The target was the aspartate carbamoyltransferase regulatory chain from Psychromonas ingrahamii.

Target sequence: MQKKLQVEAIEHGSVIDHIPVQQGVKIIRFFNLTQTNEKITIGLNLATHTGQKKDLIKVENTFISDKQANQLALFAPHATINQIKDFKVVNKFQVQLPDSFIDVLACPNSNCISHHEPVDTRFYVKKKSTLKLKCHYCEKTFDHLFFSELD

Starting minibinder sequence: GEEEEESFDFKELREFDRIVERFKKKIPKSVDPDIYILIEGESEEELKELARKVIRQIKRTLKADLRPPMFLDSKKYEAIIPFRVNEDENQ

Co-folded model of the target and the binder:
């Protein structure tokens, strides 16, 4: 089988692969497109060799770190990040559940001081098997399902 | 040679990019979109429905200058939505 002629393959950047269908648009909002002014290309409902469908995101000239990528674990728990330099994958990793989520989640306890004070929210993963998160400020523990629609 | 089964599938990425590049040639240069969304479907009606749903979702979640979807030729059900995010909405 001969390779196709080179077309605009990504020279430098990141490709987020293995995104469940319908999550790709949500991940863009979570990433906050203002983090980069570079081009973003998104594939939705893409056919794969296995017949399954997936979403895929390509971000030019932006290398997504493992720390940033791990914040995606709630939306795309099996996503892989491919960092590409000179048309080659130079680093590849799968998102992993971090020990904590910082400044990405809002506390479900409406009485928590984090709603009223200019502080970064912070949640500790208390039990990884059930994904329970403990708030730094009010010290209450919540099931991860309370956070499924976060920013 | 054998491709690495654990490697990122550059074949799929290159095919994806080739389709997007065909559409880019048809977009007026003055548009200069920040984002391109390629949508695949199994029929023309599924594709149009998916495009409508995607446009509605984008309008609900982003402040964007959306253009109408561009449809590829009927051999393969593909559409692209190019758009620019309005940065002044974040200021």
């Amino acid at each position: 089988m001969q390779k196709k002629l080179q077309v605009e393959a990504i020279e430098h950047g990141s490709v987020i692969d293995h995104i469940p269908v319908q999550q790709g648009v949500k991940i863009i909002r979570f990433f906050n497109l203002t983090q980069t002014n570079e081009k973003i290309t998104i594939g939705l409902n893409l056919a794969t060799h296995t017949g399954q469908k997936k979403d895929l995101i390509k971000v030019e000239n932006t290398f997504i770190s493992d720390k940033q990528a791990n914040q995606l674990a709630l939306f795309a728990p099996h996503a892989t990040i491919n960092q590409i330099k000179d048309f080659k994958v130079v680093n590849k990793f799968q998102v992993q559940l971090p020990d904590s989520f910082i400044d990405v989640l809002a506390c479900p306890n409406s009485n928590c001081i984090s709603h009223h004070e200019p502080v970064d929210t912070r949640f500790y993963v208390k039990k990884k098997s059930t994904l329970k998160l403990k708030c730094h400020y009010c010290e209450k523990t919540f099931d991860h399902l309370f956070f499924s629609e976060l920013d | 040679g054998e491709e690495e089964e654990e490697s990122f599938d550059f074949k799929e990425l290159r095919e994806f990019d080739r389709i997007v590049e065909r559409f880019k040639k048809k977009i007026p240069k003055s548009v200069d979109p920040d984002i391109y969304i390629l949508i695949e479907g199994e029929s023309e009606e599924e594709l149009k429905e998916l495009a409508r749903k995607v446009i509605r979702q984008i309008k609900r979640t982003l402040k964007a200058d959306l253009r109408p979807p561009m449809f590829l030729d009927s051999k393969k059900y593909e559409a692209i939505i190019p758009f620019r995010v309005n940065e002044d909405e974040n200021q």

However plausible they look, the structures and binding effects described here were all computed, not measured.

Round 1 put leucine in place of the binder's Lys48, in helix 2, and proline in place of Ala79, in strand 4. The binder bearing both was predicted to stick to the target far worse than the starting sequence, which remained the parent. Neither position held a steady target contact before or after, yet the binder shifted on the target. Proline fits poorly in strands and may have disturbed the fold, but the mutations were not tested separately.

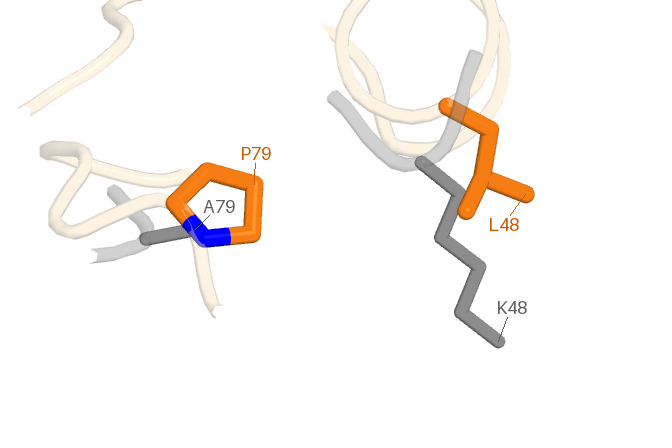
Leucine in place of Lys48 and proline in place of Ala79, with old side chains gray and new ones orange; target residues, blue in close-ups, are too distant to appear here. Dashes in these pictures mark polar contacts in a single prediction; the text goes by what most predictions agree on, which may be fewer bonds.

Round 2 put methionine in place of Leu62, in the binder's helix 2. In this variant, the modelled bond with the target was slightly stronger than in the parent sequence. The leucine had made no lasting contact, whereas the longer, flexible methionine reached the target's Ile28, a nonpolar contact that may explain the small gain. This variant became the parent sequence.

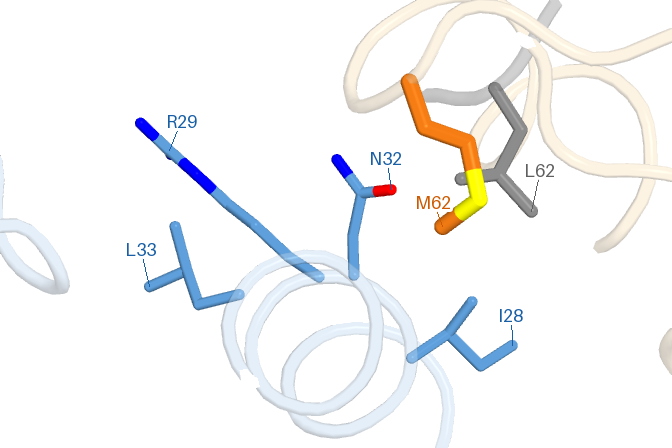
Methionine in place of Leu62, with target residues Ile28, Arg29, Asn32 and Leu33.

Round 3 put valine in place of Glu21 and tyrosine in place of Thr61, in the binder's helices 1 and 2. The binder bearing them was predicted to underperform the parent sequence by a wide margin. Glu21 had rested against the target's Val7, close to the like charge of Glu8, and Thr61 against the target's Arg29. Although valine removed that possible repulsion, the variant could not be placed reliably on the target, and neither mutation could be singled out.

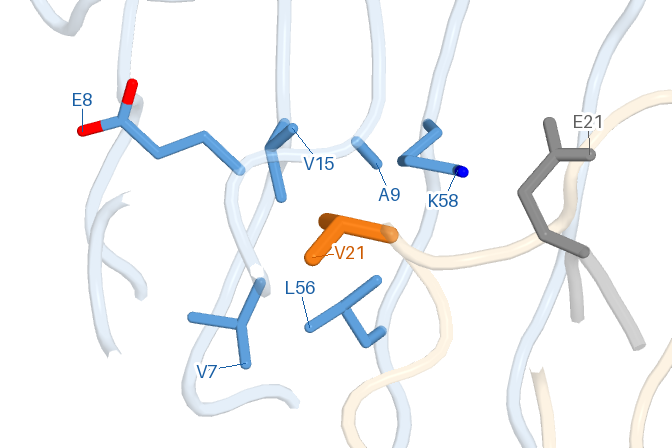
Valine in place of Glu21, with the old binder laid onto the new pose beside target residues Val7, Glu8 and Ala9.

Round 4 put serine in place of Leu50 and histidine in place of Arg60, both in the binder's helix 2. The predicted strength of binding stayed about the same, and the parent sequence was kept. Serine gave up a faint contact with the target's Asn45. Histidine lost arginine's salt bridge to the target's Asp151 and only grazed Glu149, though new contacts near the binder's N-terminus may have compensated.

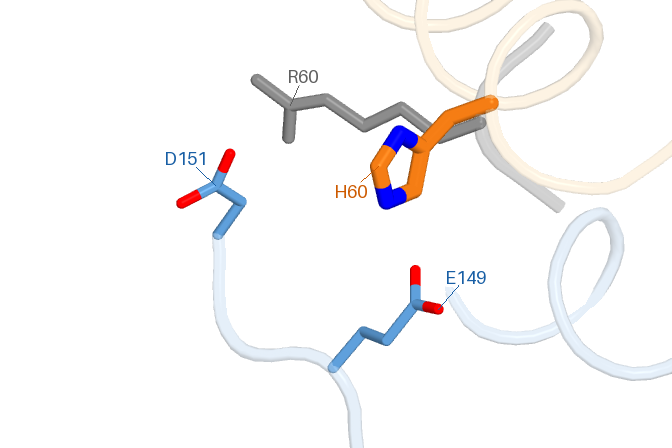
Histidine in place of Arg60, with target residues Glu149 and Asp151.

Round 5 put tryptophan in place of Asp34 and tyrosine in place of Ile37, both in the binder's strand 1. The binder bearing them was expected to stick far worse than the parent sequence. Asp34 had shared a backbone hydrogen bond with the target's Ile40, while Ile37 had nestled among the target's Ile28, Ile42 and Leu44. No dependable binding mode emerged, perhaps because one or both rings crowded the paired strands.

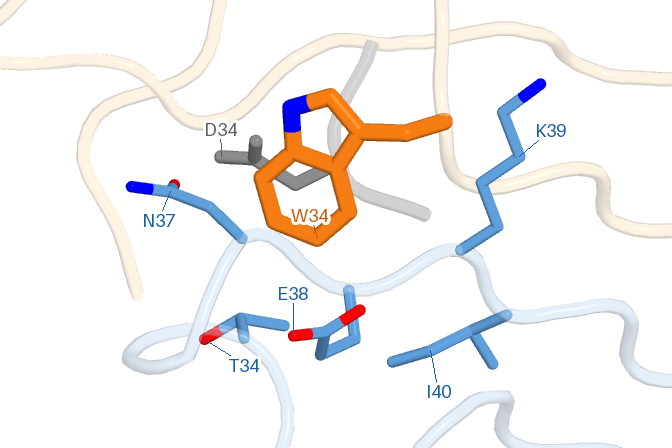
Tryptophan in place of Asp34, with target residues Thr34, Glu38, Lys39 and Ile40.

Round 6 put arginine in place of the binder's Ile37, with no other mutation. In this variant, the computed bond with the target was far weaker than in the parent sequence. The binder's placement was again uncertain. Arginine is long and charged, and probably could not be buried against the nonpolar target residues that had surrounded the isoleucine.

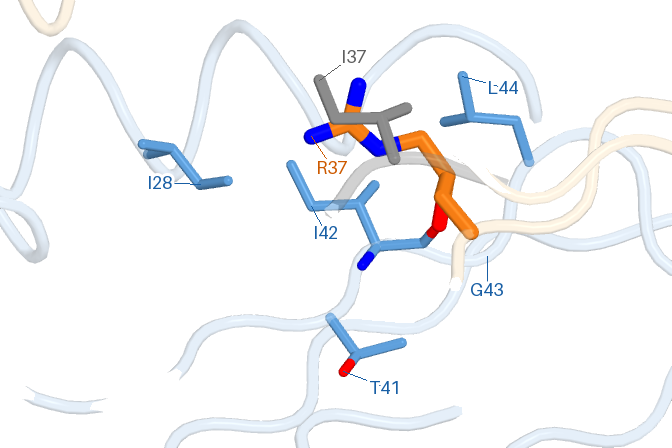
Arginine in place of Ile37, with target residues Ile28, Ile42 and Leu44.

Round 7 put glutamate in place of Val54 and lysine in place of Arg60, in the binder's helix 2. The binder bearing them was predicted to perform like the parent sequence and was not carried forward. Glutamate still lay against the target's Leu44, presumably through its nonpolar stem. Lysine preserved the positive charge and the salt bridge to the target's Asp151.

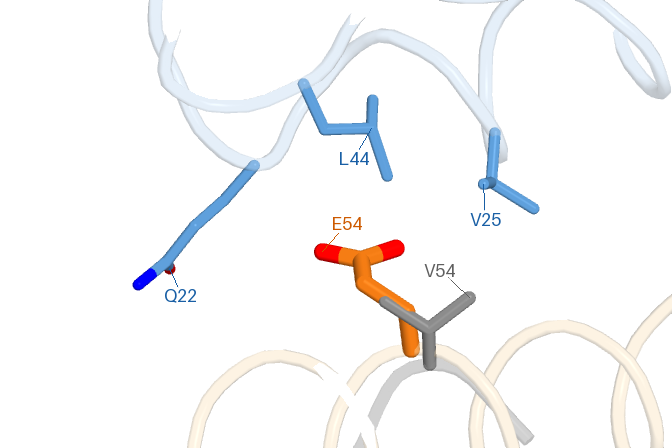
Glutamate in place of Val54, with target residues Gln22, Val25 and Leu44.

Round 8 put tryptophan in place of Asp17, in the binder's helix 1. For this variant, the predicted strength of binding shrank. Aspartate had touched the target's Glu8 and formed a salt bridge with Lys58. Tryptophan spread over the target's Val7, Ala9, Ile10 and Lys58, and the binder moved. The added packing apparently did not repay the lost charge pair and the displacement.

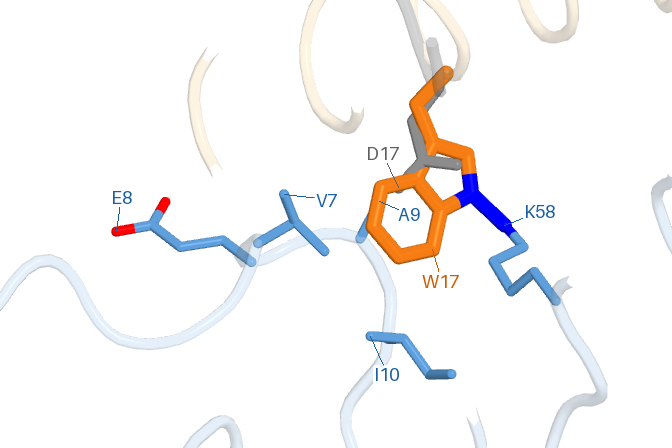
Tryptophan in place of Asp17, with target residues Val7, Glu8, Ala9, Ile10 and Lys58.

Round 9 put aspartate in place of Glu12, in the binder's helix 1, and valine in place of Leu38, in strand 1. The binder bearing them was predicted to stick about as well as the parent sequence, which was retained. Aspartate kept the salt bridge to the target's Lys54 and added a hydrogen bond to His49. Valine kept the hydrogen bonds to the target's Ile42 and Leu44, which ran from backbone to backbone.

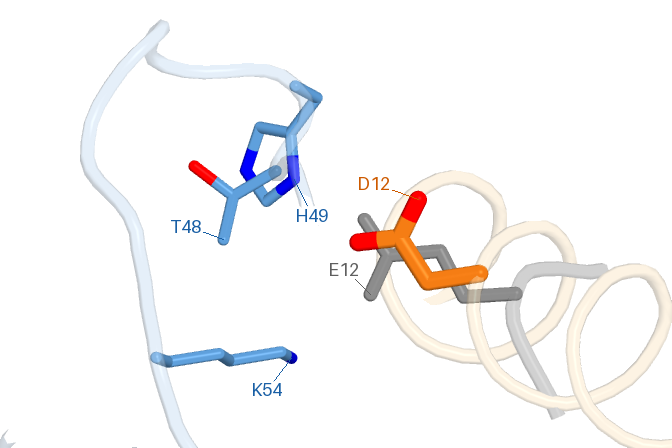
Aspartate in place of Glu12, with target residues Thr48, His49 and Lys54.

Round 10 put aspartate in place of Pro33, in the loop before the binder's strand 1, and tryptophan in place of Ile37. In this variant, the modelled bond was far weaker than in the parent sequence. Pro33 had made a backbone hydrogen bond to the target's Lys39, but the new complex was too uncertain to assign contacts. Though not isolated, tryptophan fitted the pattern of larger side chains faring badly at position 37.

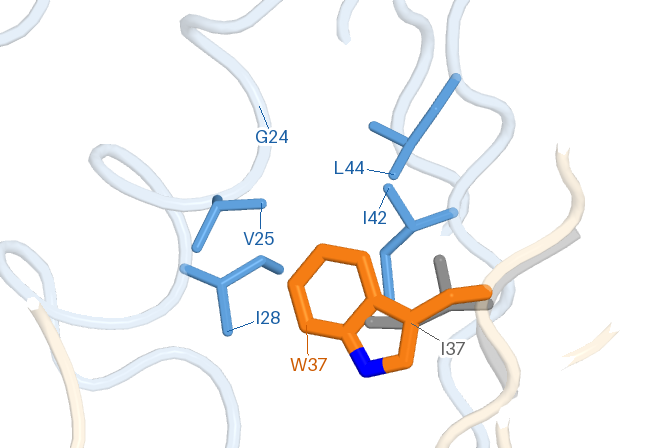
Tryptophan in place of Ile37, with target residues Val25, Ile28, Ile42 and Leu44.

Round 11 put asparagine in place of Asp32, in the same binder loop. The binder bearing it performed like the parent sequence in the predictions and was set aside. The neutral amide only brushed the target's Lys39, where aspartate had formed a salt bridge, and the binder shifted. That salt bridge seemed dispensable.

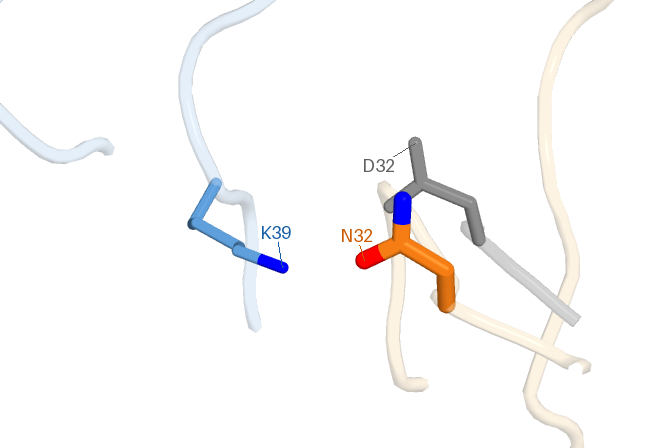
Asparagine in place of Asp32, with target residue Lys39.

Round 12 put tyrosine in place of the binder's Glu12. The computed strength of binding persisted, and the parent sequence stood. Tyrosine exchanged the salt bridge with the target's Lys54 for packing against that lysine and the target's Leu46, apparently an even trade.

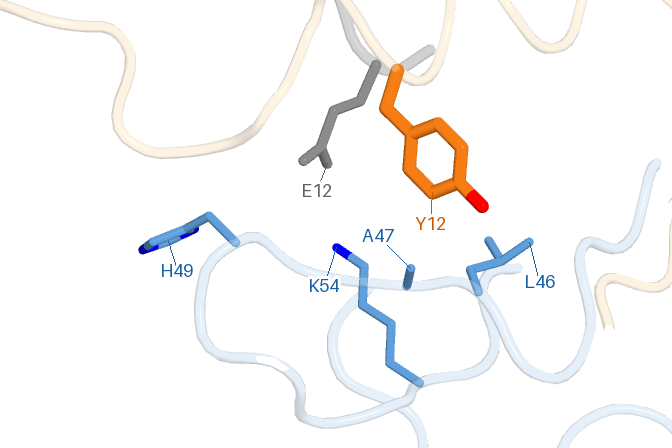
Tyrosine in place of Glu12, with target residues Leu46, His49 and Lys54.

Round 13 put tyrosine in place of the binder's Arg60. The binder bearing it was predicted to stick worse than the parent sequence. Tyrosine lost the salt bridge to the target's Asp151 and leaned on Leu150 instead, and the binder changed position. The histidine variant had lost the same bridge at no evident cost, so the larger ring or the shift may have mattered more than the charge.

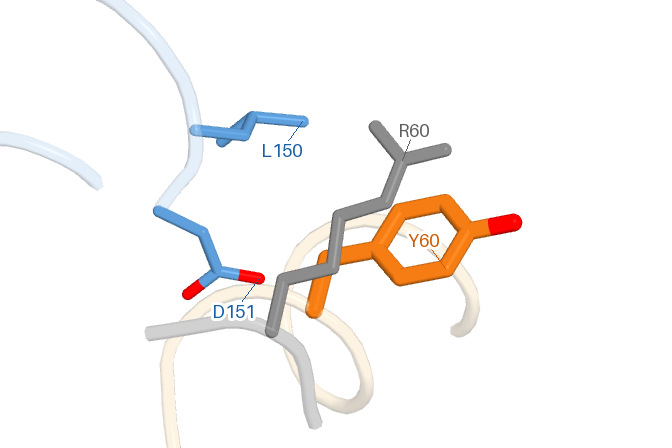
Tyrosine in place of Arg60, with target residues Leu150 and Asp151.

Round 14 put glutamine in place of Ser7, in the loop before the binder's helix 1. In this variant, the predicted bond was about as strong as in the parent sequence, which was kept. Serine had no regular partner, while glutamine lay against the target's Lys92 and made a backbone hydrogen bond to it. Those additions brought no evident benefit.

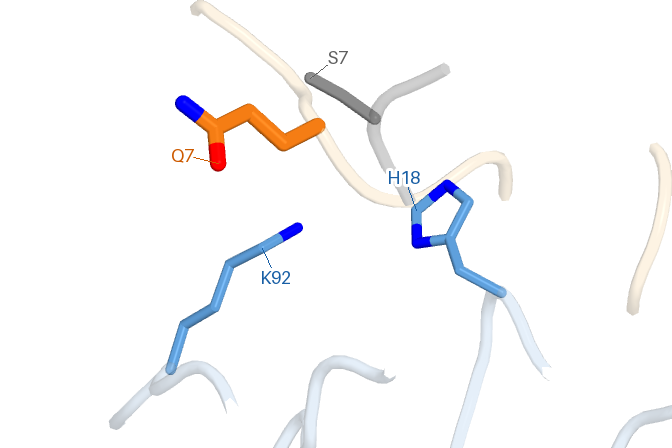
Glutamine in place of Ser7, with target residues His18 and Lys92.

Round 15 put lysine in place of Arg18, in the binder's helix 1. The binder bearing it was expected to perform like the parent sequence and was not adopted. Lysine kept the charge but lost arginine's contact with the target's Val7, suggesting that this contact contributed little.

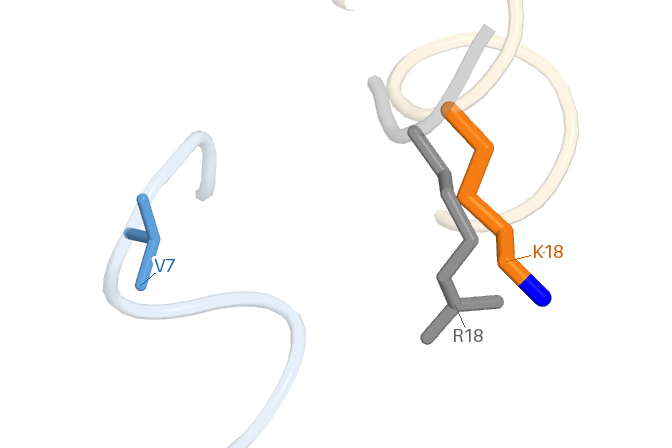
Lysine in place of Arg18, with target residue Val7.

Round 16 put methionine in place of Ile35, in the binder's strand 1. For this variant, the modelled strength of binding fell. Methionine kept isoleucine's contact with the target's Ile40 and also reached Ile28, but the binder shifted and its Asp34 lost the backbone hydrogen bond to that same Ile40. Beta-branched isoleucine favors strands and may have held the pairing better.

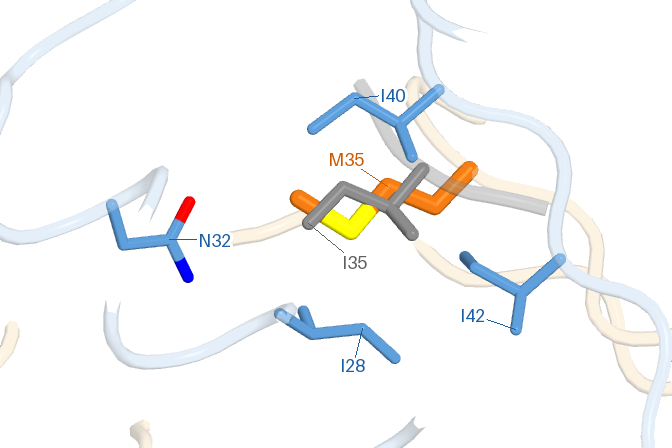
Methionine in place of Ile35, with target residues Ile28, Ile40 and Ile42.

Round 17 put glutamate in place of Phe10, in the binder's helix 1. The binder bearing it was predicted to stick better than the parent sequence and replaced it. Phenylalanine had rested on the target's Ile84 and Val89, whereas glutamate found no steady partner, so its own contacts did not explain the gain. Nearby, the binder's Phe8 left the target's Asn82 and Val89 for His49, and the binder's Asp9 gained packing and a hydrogen bond with the target's His18. Removing the ring may have let this end of the helix settle more favorably.

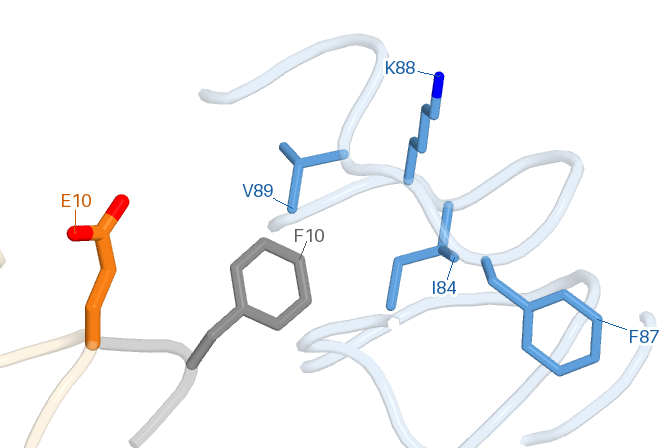
Glutamate in place of Phe10, with target residues Ile84, Phe87, Lys88 and Val89.

Round 18 put glycine in place of Glu4, in the binder's N-terminal loop, and leucine in place of Met62. In this variant, the computed bond was slightly stronger than in the parent sequence, and both mutations were kept. Position 4 had no persistent target contact in either form. Methionine by now only grazed the target's Ile28, while the restored leucine sat against both Val25 and Ile28. Given round 2, the preference at position 62 may depend on the rest of the binder, though glycine could also have supplied the gain.

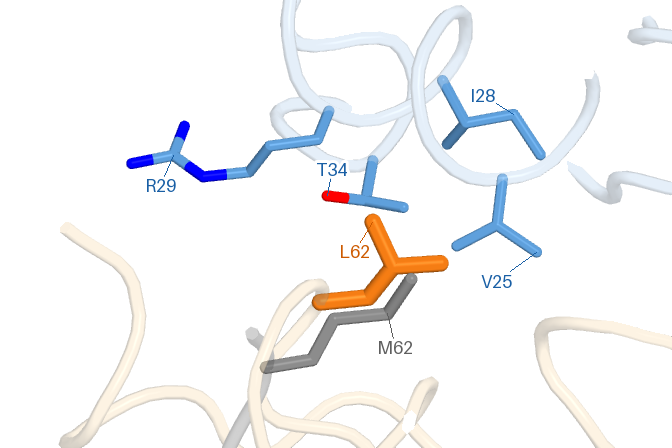
Leucine in place of Met62, with target residues Val25, Ile28, Arg29 and Thr34.

The round 18 variant was the best overall, with a confidently modelled interface and far better predicted binding than the start. It differed from the start only by glycine in place of Glu4 and glutamate in place of Phe10.

Final sequence: GEEGEESFDEKELREFDRIVERFKKKIPKSVDPDIYILIEGESEEELKELARKVIRQIKRTLKADLRPPMFLDSKKYEAIIPFRVNEDENQ

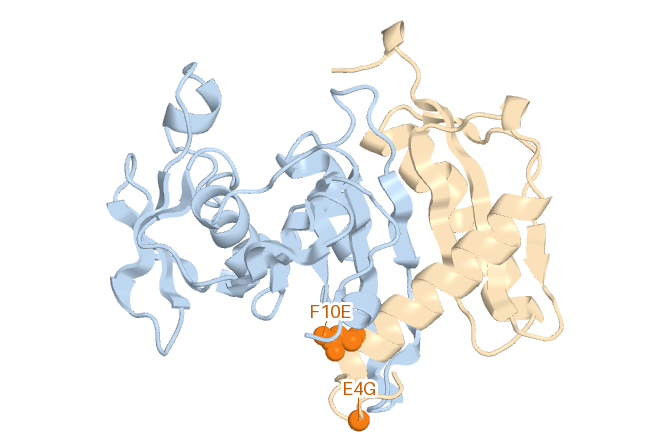
The whole final complex, with the target pale blue, the binder pale orange and the side chains that differ from the start as orange spheres.

Against this target, the predictions favored a binder strand, Asp34 to Glu40, paired through its backbone with the target's Ile40, Ile42 and Leu44. That strand did best with branched nonpolar side chains, as in Ile35 and especially Ile37, while its position 38 accepted leucine or valine. Helix 1 laid the aromatic Phe16 across target residues including Thr41, Leu46 and Leu56, and set the acidic Asp17 against the target's Lys58. The binder's position 12 met the target's Lys54 about equally well with an acid or tyrosine, and its position 10 did better with glutamate than phenylalanine. In helix 2, a nonpolar residue at position 62 suited the target's Val25 and Ile28.

The predictions argued against bulky or charged residues at binder position 37, methionine at 35, tryptophan at 17 and tyrosine at 60. Leucine at 48 with proline at 79, and valine at 21 with tyrosine at 61, were disfavored as pairs. Extra side-chain contacts were a poor guide to predicted binding, particularly when they came with a displaced binder or a lost hydrogen bond between the paired strands.